# Side-chain changes in a minibinder against ribonuclease P protein

The starting design is a 77-residue minibinder that lays two helices against its target, the ribonuclease P protein component from Saprospiraceae.

Target sequence: MKRPFSFPKSQRLKNPLSISILFQSGDNVFSYPVKMVFSFEADPVCHPSFKAAVSVPKKSFKKAVDRNRLKRHMREAIRLNQSLIPVREGHTLRFIIIYAAREVLPAQQIHKAVRYLFEKLNKDEN

Starting design: DRIDLLKKLKREAKRNKKIYKKLYRIAKKALKKAKGASKKIRKRLRKNKKRIKNRVDLNQDNIDFLDELIDEAEDDQ

Structure prediction before any mutation:
Amino acid sequence: MKRPFSFPKSQRLKNPLSISILFQSGDNVFSYPVKMVFSFEADPVCHPSFKAAVSVPKKSFKKAVDRNRLKRHMREAIRLNQSLIPVREGHTLRFIIIYAAREVLPAQQIHKAVRYLFEKLNKDEN
Amino acid sequence: DRIDLLKKLKREAKRNKKIYKKLYRIAKKALKKAKGASKKIRKRLRKNKKRIKNRVDLNQDNIDFLDELIDEAEDDQ
């Protein structure tokens, strides 16, 4: 039996220009140990409702195994909490979750932080 | 083509980070010189200083992510 989700290509934020614009002008929210940079972008198709990426800085973690483990946990946190990601009609939410701590923290703490970030966005929706 | 674009964006992010670091030094000096100013003025200066520091940090995050994308693109060639 395959895992319930992979993070589909259509929901991956990969376009370099979109990423650069997001860092230049996007909003951000923080919940230790992660930061989220985000923007709601007009999209008449409204599909997908979001595009996401994760980042773990090389300067904070020299070992690829640690960076890959943290990225995996962050992707799982997004995947398992997709229902909390706000949907805004006529828009696509673009976001990047960035690991902001200097130590490898437990997956449970990363999941809690990601849920908190999404919940903050939902409160602003209302 | 993609690698060239990524490297161009990295150079731009580095330039922007440098600009914001200069602005951060100016914002710190402005707050220091405003020690006798009203609480309202000092609060605005602190908020501006934090905003600029956040931009320095976000430009560094951009550089780090672009490096990762460049590495991936070069490995694919």
């Amino acid at each position: 039996m395959k895992r319930p989700f992979s993070f589909p290509k259509s929901q991956r934020l990969k376009n370099p220009l979109s990423i650069s614009i997001l860092f230049q002008s996007g909003d951000n929210v923080f919940s230790y140990p992660v930061k989220m940079v985000f923007s709601f972008e007009a999209d008449p198709v409204c599909h997908p409702s979001f595009k996401a990426a994760v980042s773990v800085p090389k300067k904070s973690f020299k070992k690829a195994v640690d960076r890959n483990r943290l990225k995996r946990h962050m992707r799982e946190a997004i995947r398992l909490n997709q229902s909390l990601i706000p949907v805004r009609e006529g828009h696509t939410l673009r976001f990047i979750i960035i690991y902001a701590a200097r130590e490898v923290l437990p997956a449970q703490q990363i999941h809690k932080a990601v849920r908190y970030l999404f919940e903050k966005l939902n409160k602003d929706e209302n | 083509d993609r690698i060239d674009l990524l490297k161009k964006l990295k150079r731009e992010a580095k330039r922007n980070k440098k600009i914001y670091k200069k602005l951060y030094r100016i914002a710190k000096k402005a707050l220091k010189k405003a020690k006798g100013a009203s609480k309202k003025i000092r609060k605005r200066l602190r908020k501006n200083k934090k905003r600029i520091k956040n931009r320095v940090d976000l430009n560094q995050d951009n550089i780090d992510f672009l490096d990762e994308l460049i590495d991936e693109a070069e490995d694919d060639q």

The binder's first helix rests R2, L5, L6 and L9 on a patch around target P16. On its second helix, F65 sits among target I19, F23, S55 and I96, while R55 hydrogen-bonds to the target backbone at Q24 and G26. Binder D61, E68 and D71 form salt bridges with target K35, K71 and K58, respectively.

All structures and binding outcomes here are computed predictions, not measurements. Each variant is made from the best design so far, called the parent, and compared with it. Changed positions always belong to the binder.

## Contacts along both helices

What does E to M at position 68 do? The change is predicted to be neutral, and the parent stays. Glutamate's salt bridge with target K71 gives way to methionine packing against target S55 and K71, so the charge pair appears replaceable.

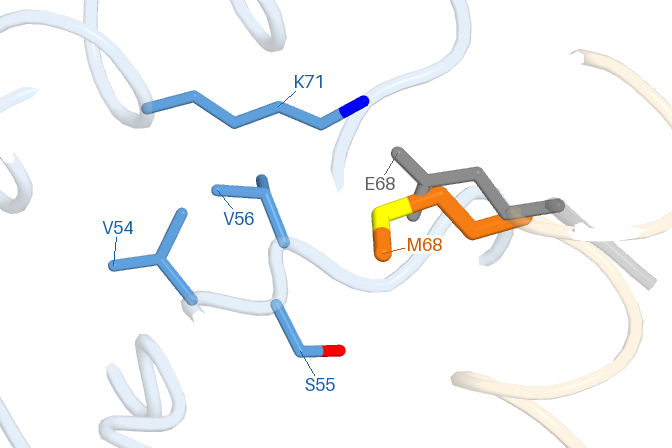
E to M at position 68 near target S55 and K71, with the old side chain gray, the new one orange and target residues blue. Throughout, dashed lines are the polar contacts of just the one model drawn; the text follows the consensus of the predictions, so the two can differ.

How does L to Q at position 6 fare? It ranks worse and is dropped. Glutamine still lies against target P16, but a polar amide probably suits the proline ring less well than leucine does. Binder L5 also loses target L17, and fresh contacts from binder N62 and L69 do not make up the difference.

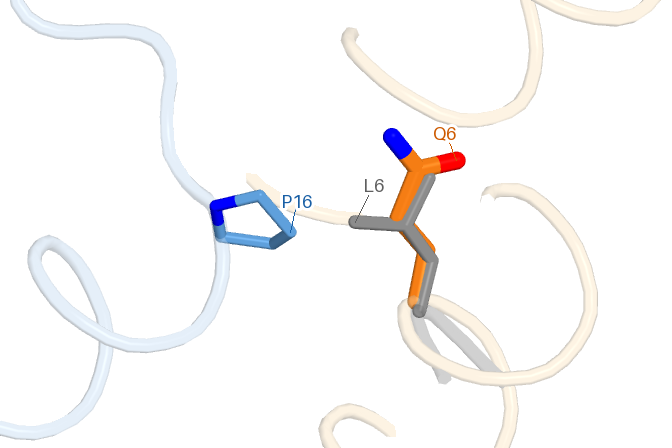
L to Q at position 6, beside target P16.

What follows from L to F at position 58? The modelled interaction gets weaker, so leucine stays. Leucine only grazes target F23, N28, K35 and V37, whereas phenylalanine settles against F23 and N28. However, binder R55 loses its hydrogen bond to target G26, which suggests that the ring disturbs its surroundings.

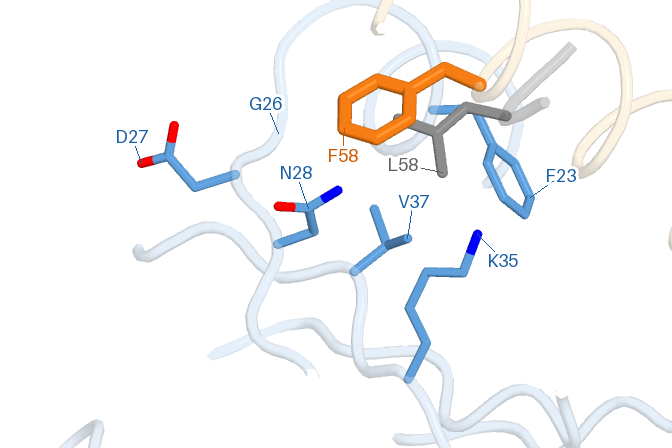
L to F at position 58, among target F23, N28, K35 and V37.

Does N to D at position 62 matter? The predicted effect is negligible, and the change is not kept. Aspartate, much the same shape as asparagine, still rests on target F23. It adds a hydrogen bond to target Q24, while binder L5 slips off target L17.

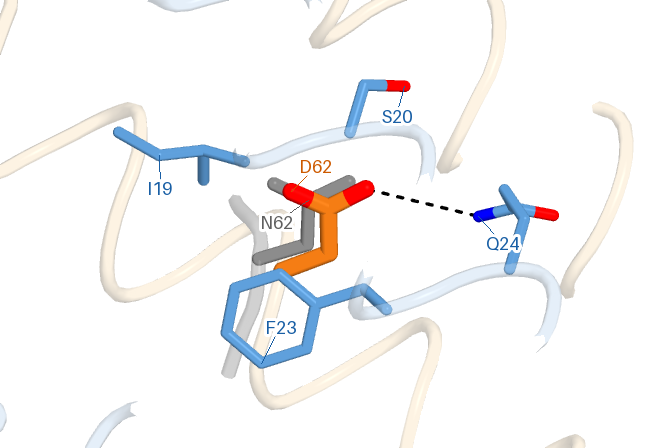
N to D at position 62, near target F23 and Q24.

What about D to Q at position 61 together with E to N at position 68? The pair is predicted to be strongly deleterious and is discarded. Both salt bridges become hydrogen bonds, from Q61 to target K35 and from N68 to the backbone of target V56. Position 61 also leaves target I98, and binder L5, L9 and R55 lose contacts. Removing two acids that face lysines may be costly, but neither change can be blamed individually.

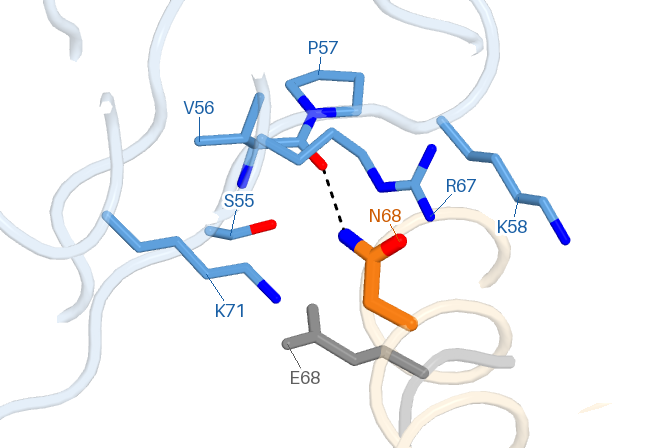
E to N at position 68, near target V56 and K71.

## The second helix and the target's strands

How does F to L at position 65 compare? It is predicted to be harmless but no improvement, so phenylalanine remains. Leucine gives up target S55 yet still reaches target I19, F23 and I96, although binder R55 loses its bond to target G26. Covering this hydrophobic patch evidently does not require a ring.

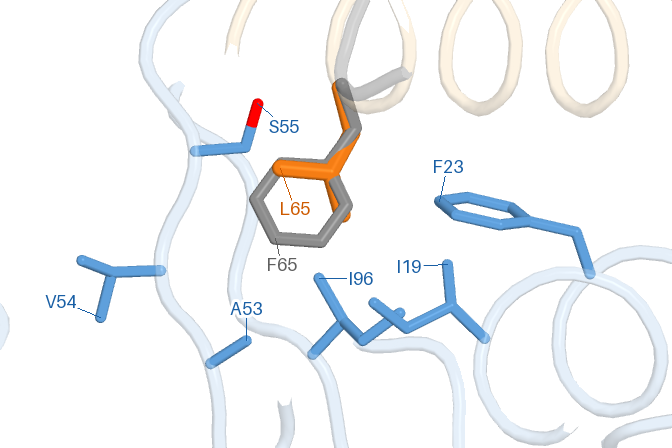
F to L at position 65, among target I19, F23, S55 and I96.

What comes of N to T at position 54? The variant ranks about level with the parent and is set aside. Both side chains merely brush target N28. Binder L5, L9 and F65 shed some packing, without apparent cost.

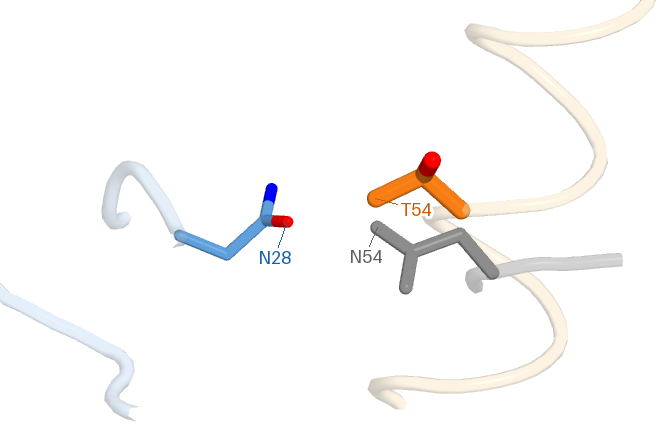
N to T at position 54, beside target N28.

And D to L at position 64? The modelled interaction gets stronger, making this variant the new parent. Aspartate lies against target P57 alone, while leucine also reaches target K59. A lysine has a long hydrocarbon stem beneath its charge, and that stem and the proline ring plausibly favor a nonpolar neighbor.

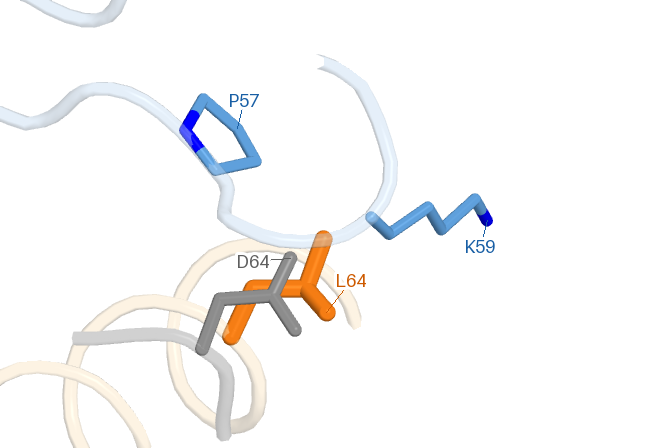
D to L at position 64, with target P57 and K59.

## Around target F23 and N28

What happens with N to V at position 54 plus L to F at position 66? Together they are predicted to be beneficial, and both are carried forward. In this parent N54 hydrogen-bonds to target N28, which valine only skims. L66 has no lasting contact, but phenylalanine reaches target I19 and S20. The added packing is a plausible source of the gain, though the changes are not tested separately.

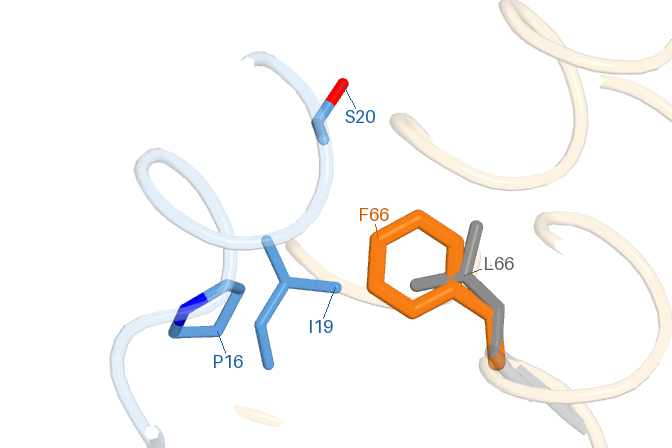
L to F at position 66, near target I19 and S20.

How do Q to M at position 60 and F to W at position 65 fare together? The variant ranks far worse and is dropped. In the parent, Q60 hardly meets target K59, while F65 fills the patch formed by target I19, F23, S55 and I96. The variant cannot be placed reliably on the target. Tryptophan may be too bulky, but a role for methionine cannot be excluded.

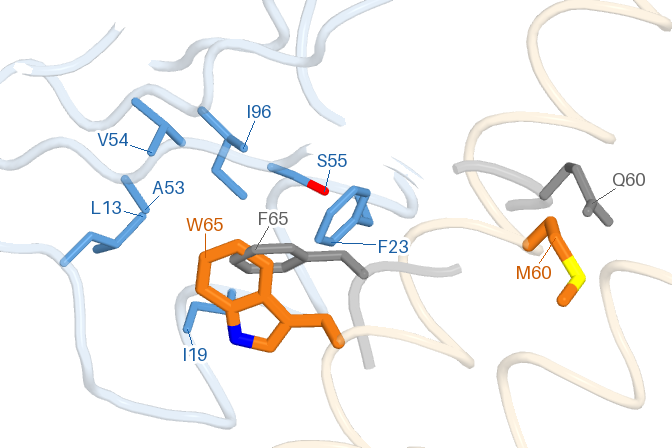
F to W at position 65, made with Q to M at position 60, shown with target I19, F23, S55 and I96.

What is the effect of V to Y at position 54? It is predicted to be harmful, and valine stays. Where valine just skims target N28, tyrosine lies against target D27 and N28 and hydrogen-bonds to the backbone of G26 and N28. Binder R55 comes away from target S25, but the contacts do not clearly explain the decline.

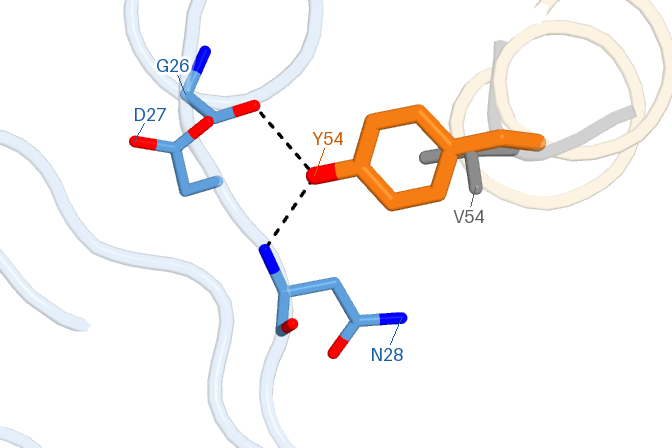
V to Y at position 54, with target G26, D27 and N28.

Does L to I at position 58 make a difference? The predicted effect is strongly negative, and the change is discarded. The parent's leucine rests on target N28 and V37, whereas the isoleucine variant has no dependable modelled placement. Isoleucine is equal in size but branches nearer the backbone, so shape may matter here more than hydrophobicity alone.

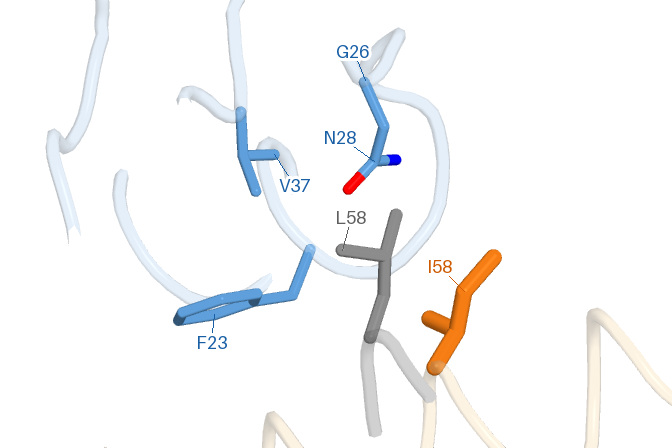
L to I at position 58, near target N28 and V37.

Where does N to A at position 62 lead? The change is predicted to be helpful and gives the next parent. Alanine keeps the contact with target F23, and binder L58 now also packs against target F23 and G26. A small nonpolar side chain probably lets the helix seat more closely.

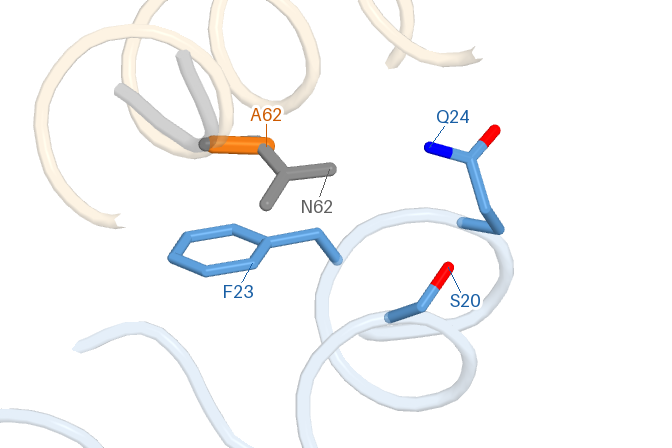
N to A at position 62, with target S20, F23 and Q24.

What about A to W at position 62? The modelled interaction gets much weaker, so alanine remains. Tryptophan reaches beyond target F23 to I19, L22 and V37, but the binder shifts. Its L9 leaves target P16 and L17, and its N16 loses a hydrogen bond to target Q24. The large ring seems to find room only by displacing the binder.

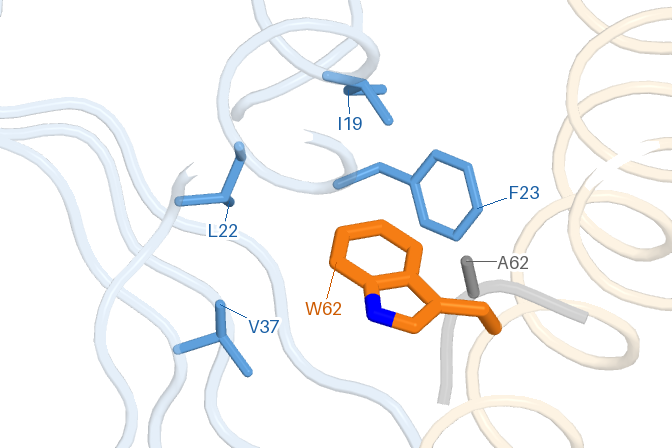
A to W at position 62, among target I19, L22, F23 and V37.

What results from A to S at position 37 with F to Y at position 65? The pair is predicted to be neutral and is not kept. Position 37 lies in a loop, with no persistent target contact either way. Tyrosine meets the same target residues as phenylalanine, I19, F23, S55 and I96, so its hydroxyl appears to be accommodated.

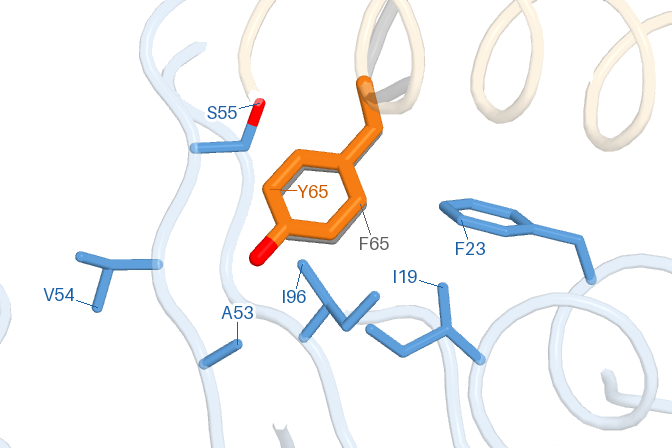
F to Y at position 65, among target I19, F23, S55 and I96.

How does E to G at position 12 combined with L to K at position 58 turn out? This variant ranks worse, and the parent stands. Position 12 stays off the target. Leucine's broad contact with target F23, G26, D27, N28 and V37 becomes lysine packing on N28 and hydrogen-bonding to the backbone of F23 and G26. Binder R55 also loses target S25 and G26. Poorer packing could be responsible, but glycine may also loosen the first helix.

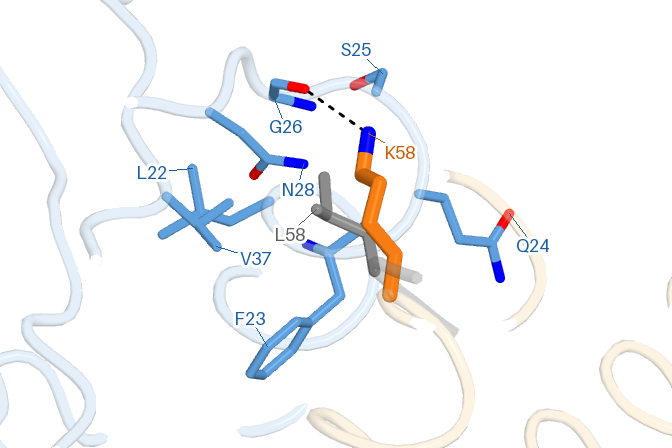
L to K at position 58, near target F23, G26, N28 and V37.

## Facing the target's lysines

What does D to N at position 61 do? The modelled interaction is essentially unchanged, and aspartate stays. Asparagine loses the salt bridge with target K35 but keeps the packing against target F23 and I98. Fit seems to count for more than charge here.

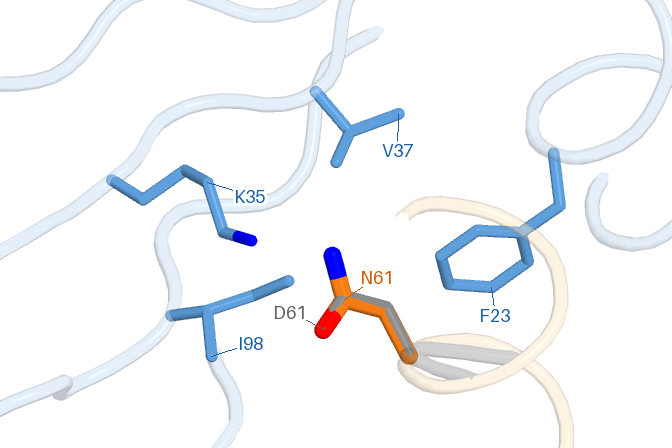
D to N at position 61, with target F23, K35 and I98.

How does E to L at position 68 fare? It is predicted to be neutral and is not adopted. In this parent, glutamate pairs with target K71, packs against target S55, and hydrogen-bonds to S55 and the backbone of V56. Leucine only brushes target S55, V56 and K58. As with methionine, the polar contacts appear dispensable, perhaps because water competes for them.

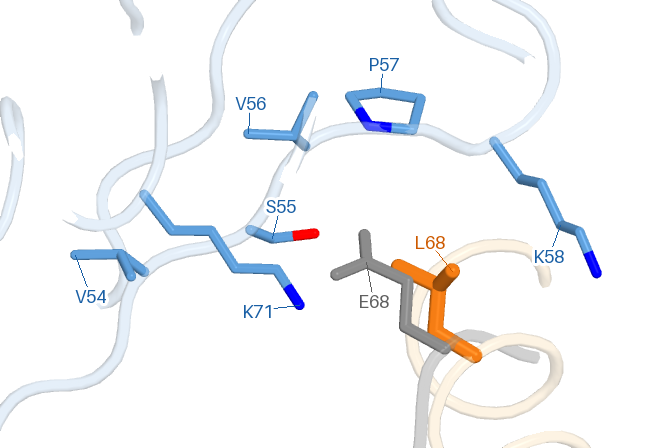
E to L at position 68, near target S55, V56, K58 and K71.

And E to F at position 68? The predicted effect is negative, so glutamate stays. Phenylalanine trades the same polar contacts for packing on target K71, and binder L58 loses target F23. Since methionine and leucine are tolerated, the rigid ring is a likelier cause than the missing charge.

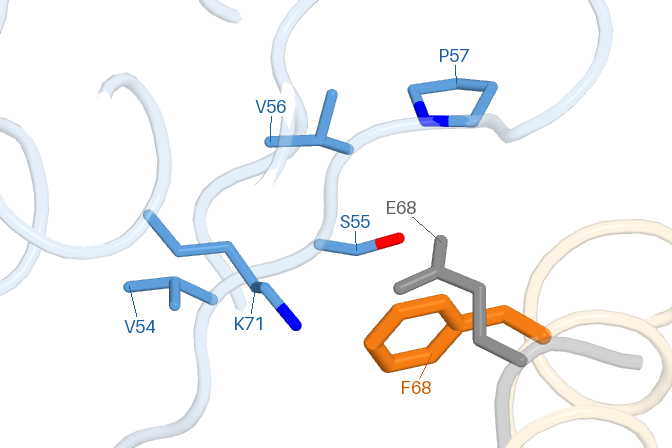
E to F at position 68, near target S55, V56 and K71.

## The interface as a whole

The best design carries N to V at position 54, N to A at position 62, D to L at position 64 and L to F at position 66. It ranks far better than the start, and its interface is predicted with confidence.

Final design: DRIDLLKKLKREAKRNKKIYKKLYRIAKKALKKAKGASKKIRKRLRKNKKRIKVRVDLNQDAILFFDELIDEAEDDQ

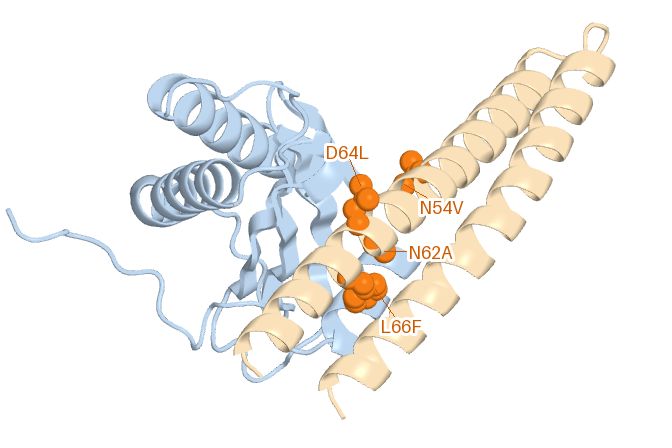
The final complex, with the target pale blue, the binder pale orange and side chains that differ from the start as orange spheres.

The predictions favor a closely fitted hydrophobic center around target I19 and F23. That means leucine at binder position 58, alanine at 62 and phenylalanine at 65, where leucine or tyrosine also appears acceptable. Phenylalanine at 66 is favored in combination with valine at 54. On the flanks, the models favor leucine at 64 against target P57 and K59, and retain binder L5, L6 and L9 around target P16.

Polar contacts surround this center. Binder N16 and N59 hydrogen-bond to target Q24, binder R55 holds the target backbone at Q24 and G26, and binder D61, E68, D71 and E72 meet target lysines. The acid at 61 or 68 can be replaced singly at little predicted cost, though the variant replacing both ranks far worse.

The predictions argue against glutamine at 6, isoleucine at 58, and aromatic side chains at 54, 58, 62 and 68. Tryptophan at 65 and lysine at 58 are also suspect, though each appears only alongside another change. Added contacts are a poor guide in these models when they come at the expense of the way the helices already sit.